Interviewer: The target is a bacterial RelE/StbE family addiction module toxin: MDSFDVIISPKALSQLNDYIDYLQYTLLNDQAAYNVWQDALETREQLSKVAGSLKFCAHPQLKKNGYRAIHFMRHRYLMLYRVEGTTAYVDAVYHQLQDYENTFADELKH

The starting binder is a nanobody: EVQLVESGGGLVQAGGSLRLSCVASGIAFSIDFMAWYRQPPGNERDWVATILRTPIFYADSVKGRFTVSRDNAKNTLYLQMNSLEPEDTATYYCWDEAYNIWGQGTLVTVSS

The two are predicted to dock like this:
């Protein structure tokens, strides 16, 4: 049963767009850009079903603030999100190899 | 609070053209990550095209015939449909990924 609305913040959308732009316009790989976009759509759909059951992030500040990660189905990206009621708020998108928990935790200090 | 309203649908003969509009209202000031979908009668909703801040993607069935554009000053997303075929008959919806909002749709009927 689908149980969560998914809302993606302007910051997270900008990050996703930047990754796709890099693939398409810097690496000149239209197919990779398209595949990442399709994966983002699929990952959003999966999130609407499982947002309440995924583990919290390991970083203490992210865990304290209720952040969890959902990984893309076929690519090395992830969404950092939090749940409020029946809504999952995706607040950031990172590449899996980045130091994303520390990076995002530093941004939350603001 | 954000609302999407599609318009521009109607009856057109095969080979014809239509331009659909999707006007966004509410708090949103940028229409990044917008998409067009369509639902043929009696069928599931199918993806048609997506416009991100820069990249634009099209379904294979509409490439070369349909063009997405936007006018940020008017908060409007457009779908220019050329060389229409009877198989393009559907209710067309715009979708905003940021707010996960759908419009109510506009019916396009392509005859013979």
């Amino acid at each position: 049963m689908d149980s969560f609305d998914v809302i993606i913040s302007p910051k997270a959308l900008s990050q996703l767009n930047d990754y796709i732009d890099y693939l398409q316009y810097t690496l000149l790989n239209d197919q990779a850009a398209y595949n990442v976009w399709q994966d983002a759509l699929e990952t959003r759909e999966q999130l609407s079903k499982v947002a309440g059951s995924l583990k919290f992030c390991a970083h203490p500040q992210l865990k304290k603030n209720g952040y969890r990660a959902i990984h893309f189905m076929r690519h090395r990206y992830l969404m950092l999100y939090r749940v409020e009621g029946t809504t999952a708020y995706v607040d950031a998108v990172y590449h899996q190899l980045q130091d994303y928990e520390n990076t995002f935790a530093d941004e939350l200090k603001h | 609070e954000v609302q999407l309203v599609e318009s521009g649908g109607g009856l057109v003969q095969a080979g014809g053209s239509l331009r659909l509009s999707c006007v966004a209202s509410g708090i949103a000031f940028s229409i990044d990550f917008m998409a067009w979908y369509r639902q043929p009668p009696g069928n599931e909703r199918d993806w048609v095209a997506t416009i991100l801040r820069t990249p634009i993607f099209y379904a294979d069935s509409v490439k070369g015939r349909f063009t997405v554009s936007r006018d940020n000053a008017k908060n409007t997303l457009y779908l220019q449909m050329n060389s229409l075929e009877p198989e393009d008959t559907a209710t067309y919806y715009c979708w905003d990924e940021a707010y996960n909002i759908w419009g109510q749709g506009t019916l396009v009927t392509v005859s013979s």

Where do they meet?

Designer: Mostly on a helical target surface, where hydrophobic Leu13, Ile20, Ala33, Tyr34, Trp37 and Leu41 lie alongside polar Ser14, Asn17, Asp21 and Arg44. Numbering is sequential along each chain, with no antibody scheme. Every structure and binding outcome here is computed, not measured.

Interviewer: Take p.Thr50Asp in CDR2 with p.Ala98Thr in CDR3. Thr50 packs against and hydrogen-bonds to target Trp37, while Ala98 grazes target Ile7, Ile8 and Leu13. Does the pair cost us binding?

Designer: Yes, predicted binding drops, and the mutant has no reliable pose. A charge beside Trp37 may be unfavorable, but either edit could be responsible.

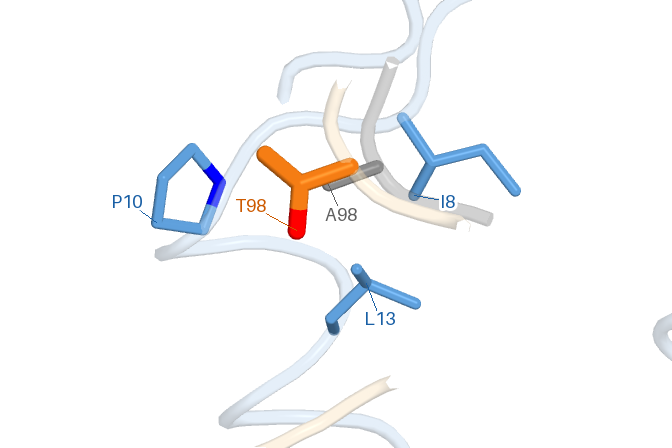
The edit p.Ala98Thr, old side chain gray and new orange, with target Ile8, Pro10 and Leu13 in blue. In every panel, a dashed line is a polar contact in that particular model; a bond that most other predictions lack is treated as absent in the text.

Interviewer: In CDR2, Pro55 rests on target Ile20 and Asp21, and Phe57 on Ile20, Ala33, Tyr34 and Trp37. Is p.Pro55Met with p.Phe57Tyr an upgrade?

Designer: No, a predicted downgrade, with no convincing placement. Both side chains grow, so crowding is possible.

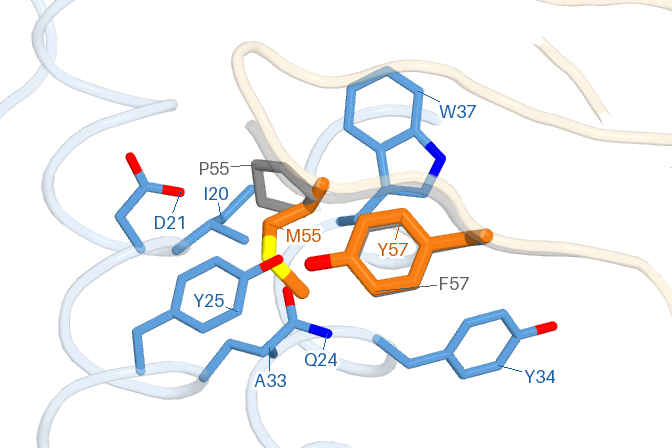
The p.Pro55Met and p.Phe57Tyr mutant overlaid on the earlier pose, near target Ile20, Asp21 and Trp37.

Interviewer: Say we make p.Phe33Asn in CDR1 and p.Arg53Gln in CDR2. Phe33 touches target Leu13 and Asn17; Arg53 hydrogen-bonds to target Ser14 and Asn17 and salt-bridges Asp18. Gain, loss or no real change?

Designer: A predicted loss. The pose is uncertain, though removing aromatic packing may contribute.

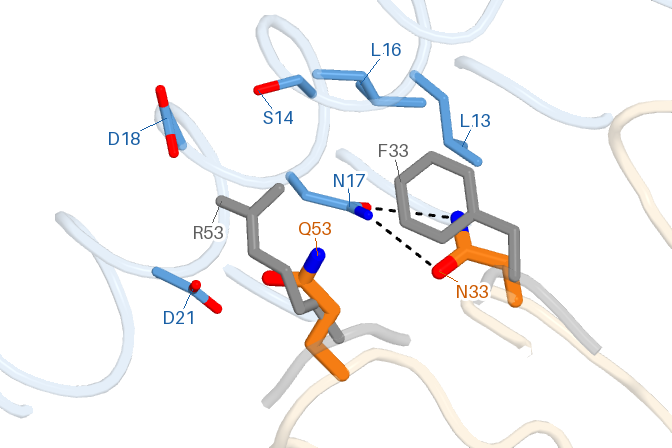
The edits p.Phe33Asn and p.Arg53Gln near target Leu13, Asn17 and Asp18.

Interviewer: In CDR3, Glu97 touches target Leu13 and Trp37 and salt-bridges Arg44, which binder Asn100 also contacts. Would p.Glu97Asn with p.Asn100Trp raise or lower binding?

Designer: Lower it, the prediction suggests. No dependable pose emerges to explain why.

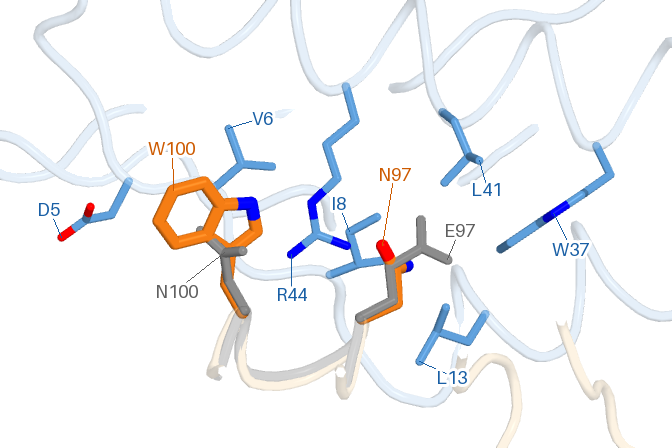
The p.Glu97Asn and p.Asn100Trp mutant overlaid on the earlier pose, near target Leu13, Trp37 and Arg44.

Interviewer: Back to the binder residues facing target Leu13, Ser14, Asn17 and Asp18. Does p.Phe33Tyr with p.Arg53Thr reduce binding?

Designer: Yes, as modelled. Without a trustworthy pose, the cause stays open. The starting sequence remains our working design.

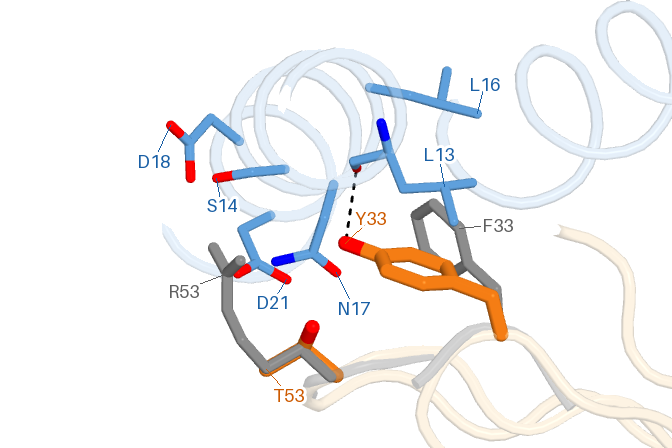
The edits p.Phe33Tyr and p.Arg53Thr near target Leu13, Ser14 and Asn17.

Interviewer: Rank p.Phe57Leu against the working design. It replaces the ring lying on target Ile20, Ala33, Tyr34 and Trp37.

Designer: The mutant is predicted to bind more strongly and becomes the working design. Leucine keeps the Ala33 and Trp37 contacts, and binder framework residue Trp47 now reaches Trp37 too. A smaller hydrophobic side chain probably lets these surfaces settle together.

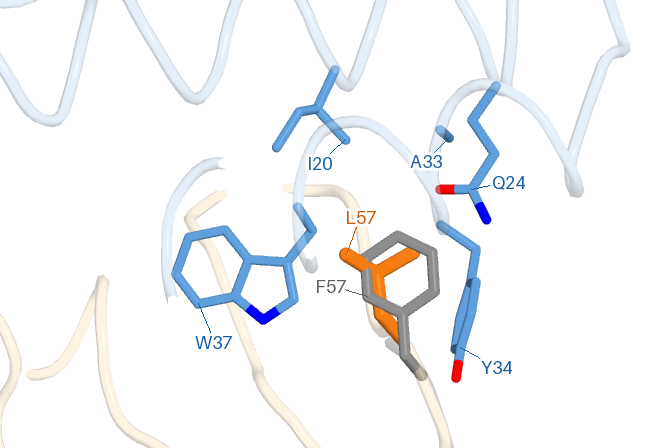
The edit p.Phe57Leu near target Ile20, Ala33, Tyr34 and Trp37.

Interviewer: Next are p.Arg53Leu and p.Glu97Met, replacing the salt-bridge partners of target Asp18 and Arg44. Does that cost us anything?

Designer: No, predicted binding improves greatly, and both edits carry forward. The bridges disappear, but Leu53 retains packing and a backbone hydrogen bond with target Asn17, while Met97 lies against target Leu13 and Trp37. Binder Thr54 gains a hydrogen bond to target Asp21. Methionine plausibly suits its hydrophobic neighbors better than glutamate, though neither edit can be credited alone.

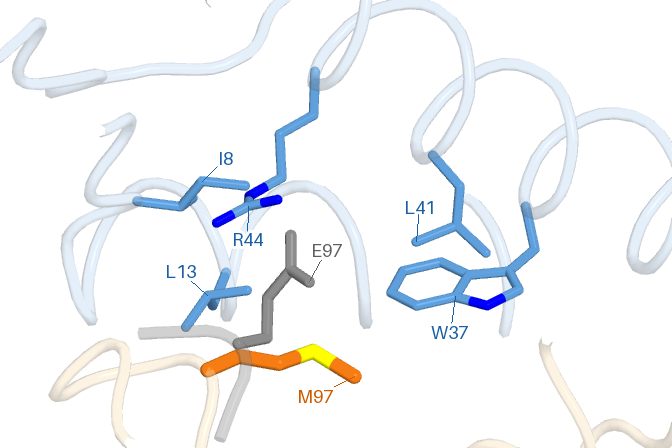
The edit p.Glu97Met near target Leu13, Trp37 and Arg44.

Interviewer: CDR2's Tyr58 only brushes target Tyr34. Is p.Tyr58Ile an upgrade?

Designer: No, a predicted sideways move, so tyrosine stays. Isoleucine is equally peripheral, which may explain the tie, although binder Asp60 gains contact with Tyr34.

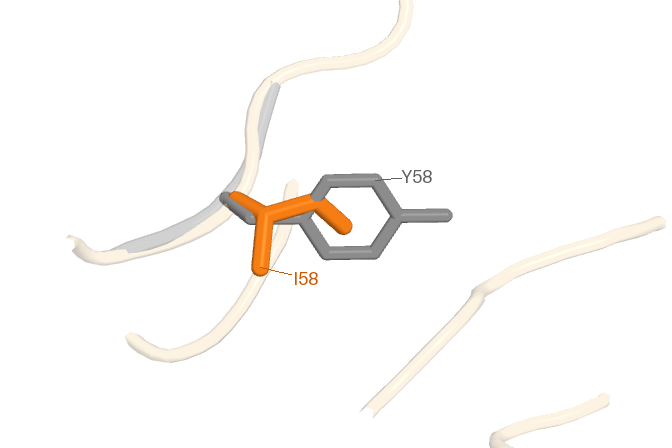
The edit p.Tyr58Ile, with no target residue close enough to draw.

Interviewer: Suppose we put p.Leu52Thr and p.Thr54Ser into CDR2. Leu52 rests on target Asn17 and Trp37; Thr54 hydrogen-bonds to target Asp21 and Tyr25. Gain, loss or neither?

Designer: A large predicted loss. Both new residues hydrogen-bond to Asn17, and Ser54 keeps the old bonds, but position 52 leaves Trp37. Polar contacts may be poor compensation for that packing.

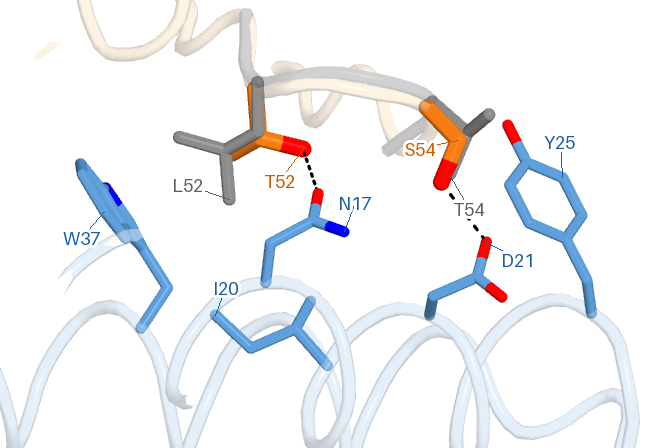
The edits p.Leu52Thr and p.Thr54Ser near target Asn17, Asp21 and Trp37.

Interviewer: Would p.Pro55Asn, at the contact with target Ile20 and Asp21, raise or lower binding?

Designer: It is expected to lower it. Asparagine keeps both contacts and adds hydrogen bonds to target Asn17, while binder Leu53 loses its packing there. The new bonds may not repay the cost of stripping water from the amide.

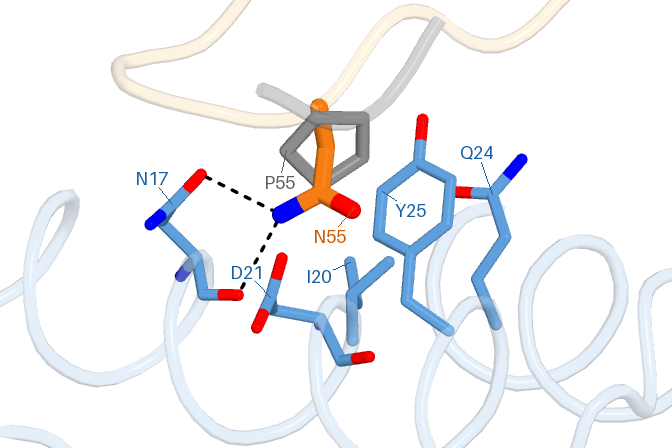
The edit p.Pro55Asn near target Asn17, Ile20 and Asp21.

Interviewer: Binder Leu57 sits against target Ala33 and Trp37. Does p.Leu57Arg reduce binding?

Designer: Yes, sharply, in the prediction. Arginine instead touches target Tyr34 and hydrogen-bonds to Asp30's backbone, while binder Trp47 loses target Trp37, Gln38 and Leu41. A long, charged side chain seems to disrupt this hydrophobic patch.

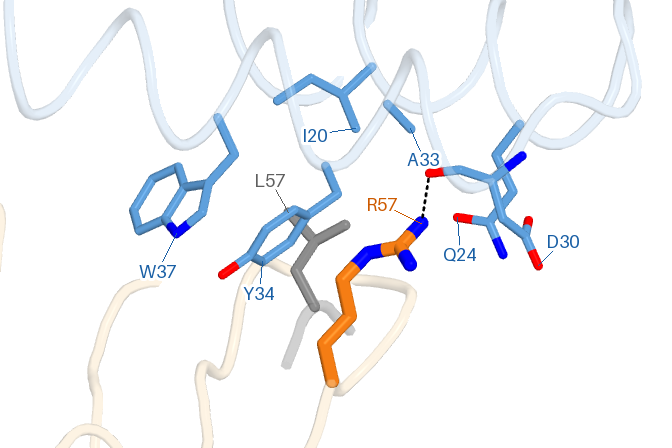
The edit p.Leu57Arg near target Asp30, Ala33, Tyr34 and Trp37.

Interviewer: Now p.Leu57Lys replaces that same leucine, alongside p.Asn100Ser. Asn100 touches target Ile7 and hydrogen-bonds to Val6 and Arg44. Which ranks higher, mutant or working design?

Designer: The working design, by a wide predicted margin. The mutant cannot be placed reliably. Charge at 57 is again a suspect, but serine may contribute.

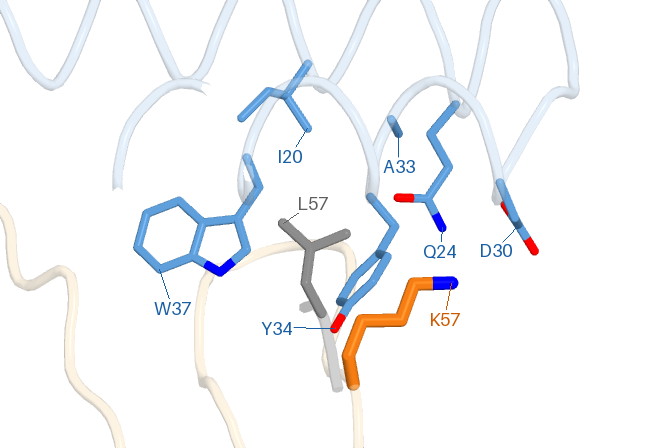
The edit p.Leu57Lys near target Ala33, Tyr34 and Trp37.

Interviewer: Binder Leu53 meets target Asn17, and Leu57 still covers Ala33 and Trp37. Is there a cost to p.Leu53Thr with p.Leu57Gln?

Designer: Yes, a heavy predicted cost. Thr53 preserves the Asn17 contacts. Gln57 hydrogen-bonds to target Gln24 and Ala33's backbone and touches Tyr34, but both it and binder Trp47 lose Trp37. That resembles the arginine mutant, suggesting position 57 needs a nonpolar side chain.

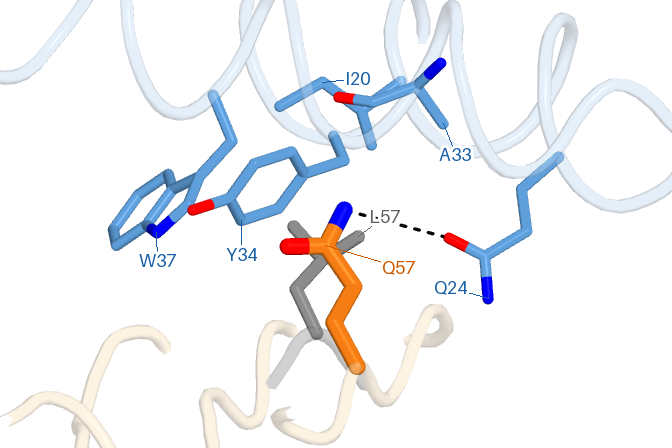
The edit p.Leu57Gln near target Gln24, Ala33, Tyr34 and Trp37.

Interviewer: Is p.Leu53Arg with p.Tyr58Ser an upgrade? The leucine leans on target Asn17, and the tyrosine skims target Tyr34.

Designer: No, a computed downgrade. Arg53 regains its hydrogen bond to target Ser14 but stops packing against Asn17; Ser58 remains marginal. Leucine may fit better at 53, though the edits aren't separated.

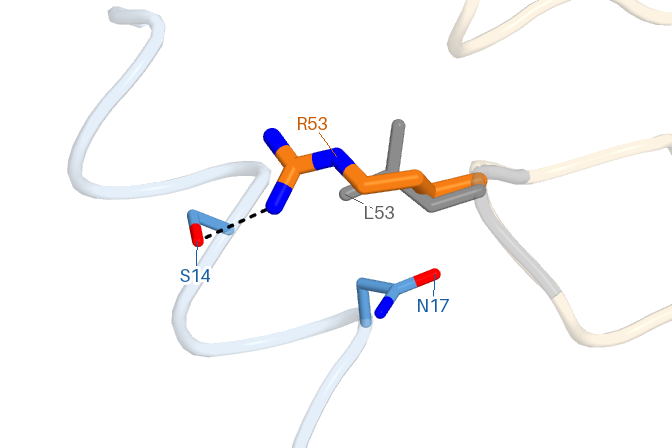
The edit p.Leu53Arg near target Ser14 and Asn17.

Interviewer: Say p.Pro55His replaces the proline against target Ile20 and Asp21. Gain, loss or no change?

Designer: A large modelled loss. Histidine adds hydrogen bonds to target Asp21 and Gln24 and reaches Tyr25, yet binder Trp47 loses target Gln38 and Leu41. Accommodating the ring may shift the binder at the expense of packing elsewhere.

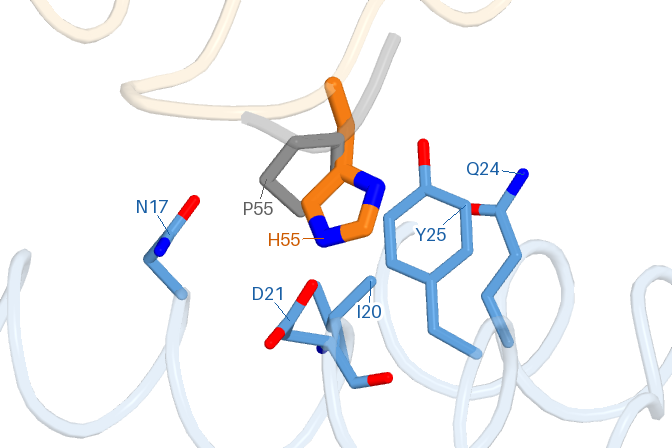
The edit p.Pro55His near target Asp21, Gln24 and Tyr25.

Interviewer: Binder Phe33 now touches target Leu13 and Ser14, and CDR3's Trp95 lies against target Arg44. Would p.Phe33Tyr with p.Trp95Asp raise or lower binding?

Designer: Lower it substantially, by the prediction. Tyr33 contacts target Leu13 and Asn17, and Asp95 salt-bridges Arg44. That bridge may not replace tryptophan's broad surface, though the tyrosine could also hurt.

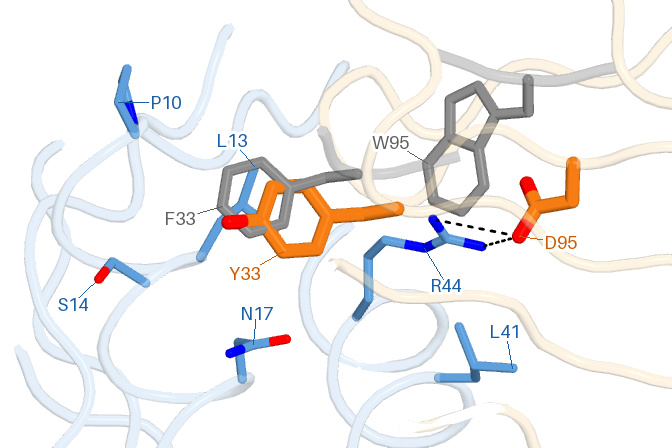
The edits p.Phe33Tyr and p.Trp95Asp near target Leu13, Asn17 and Arg44.

Interviewer: Binder Pro55 rests on target Ile20 and Asp21, while Ala98 hardly reaches target Ile7, Ile8, Pro10 and Leu13. Does p.Pro55Ala with p.Ala98Pro reduce binding?

Designer: No, predicted binding increases, and both join the working design. Ala55 keeps Ile20 and makes a backbone hydrogen bond to target Asn17; Pro98 settles against Pro10 and Leu13. Alanine frees a backbone NH, and proline may fill a gap, so either could help.

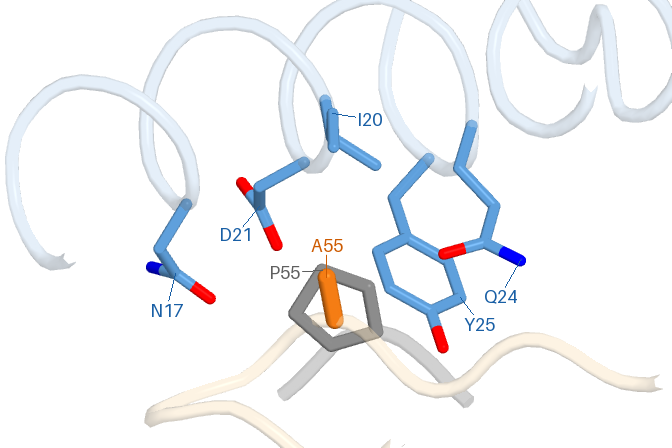
The edit p.Pro55Ala near target Asn17, Ile20 and Asp21.

Interviewer: Rank p.Leu52Gly with p.Pro98Val against that design. Leu52 contacts target Asn17 and Trp37, and Pro98 target Pro10 and Leu13.

Designer: The working design is predicted to be far stronger. Both replacements merely graze the target, and binder Trp47 loses Trp37. Lost packing in both loops is the likely reason.

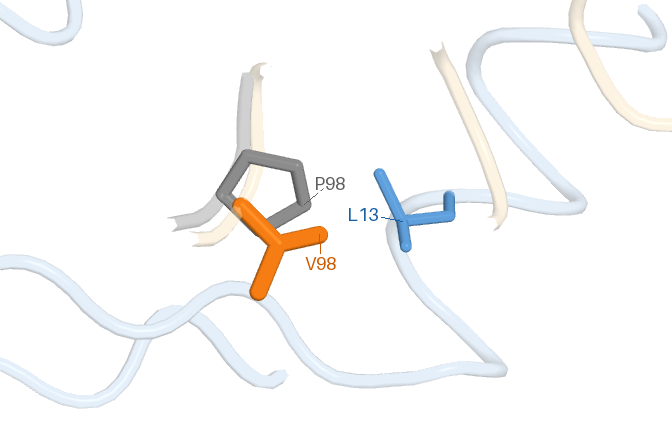
The edit p.Pro98Val near target Leu13, with the earlier binder overlaid on the new pose.

Interviewer: In CDR2, Ile56's backbone hydrogen-bonds to target Gln24, and Leu57 touches target Ile20, Ala33 and Trp37. Do p.Ile56Pro and p.Leu57Pro cost us binding?

Designer: Yes, predicted binding falls steeply, with no credible pose. Consecutive prolines remove backbone NH groups and may distort this segment.

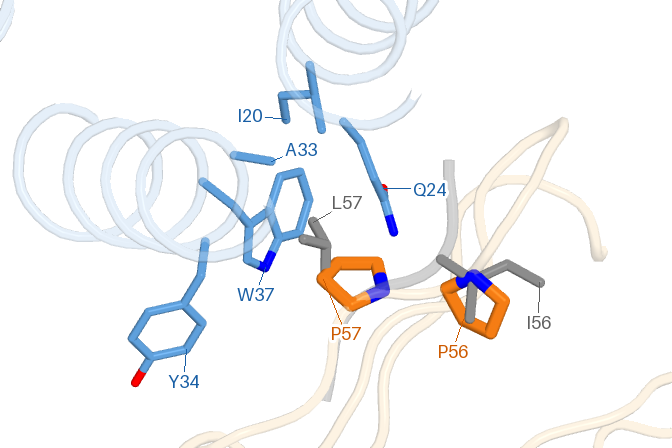
The edits p.Ile56Pro and p.Leu57Pro near target Ile20, Gln24 and Trp37.

Interviewer: Which design comes out best overall?

Designer: The one carrying p.Arg53Leu, p.Pro55Ala, p.Phe57Leu, p.Glu97Met and p.Ala98Pro. It has a confidently modelled interface and far better predicted binding than the start: EVQLVESGGGLVQAGGSLRLSCVASGIAFSIDFMAWYRQPPGNERDWVATILLTAILYADSVKGRFTVSRDNAKNTLYLQMNSLEPEDTATYYCWDMPYNIWGQGTLVTVSS

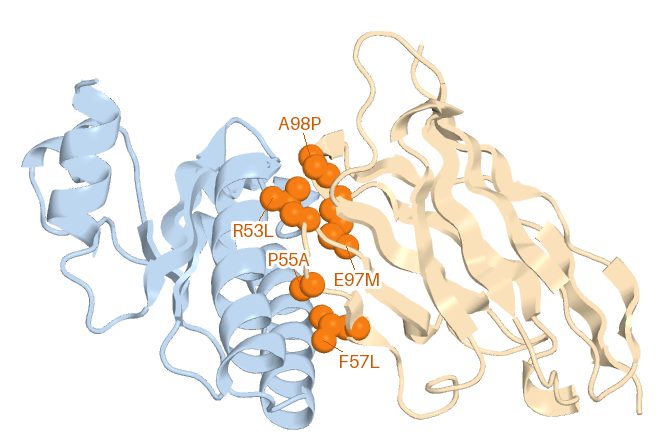
The final complex, target pale blue and binder pale orange, with changed side chains as orange spheres.

Interviewer: What does this target want from a binder?

Designer: The predictions favor well-fitted hydrophobic packing around target Trp37 and Leu13. Binder Trp47, Thr50, Leu52, Leu57 and Met97 surround Trp37, with Thr50 adding a hydrogen bond, while binder Phe33, Met97 and Pro98 cover Leu13. Leucine at 57 has the clearest support, since the other retained edits come in pairs.

At the polar edge, they favor binder Leu53, Thr54 and a small Ala55, whose backbones hydrogen-bond to target Asn17, with Thr54 also bonding to target Asp21. Binder Trp95 and Asn100 hold target Arg44 through packing and a hydrogen bond, respectively.

They disfavor charged or polar side chains at 57, larger ones at 55, shrinking Leu52, and paired prolines at 56 and 57. On this surface, an added hydrogen bond or salt bridge is not expected to make up for lost hydrophobic packing.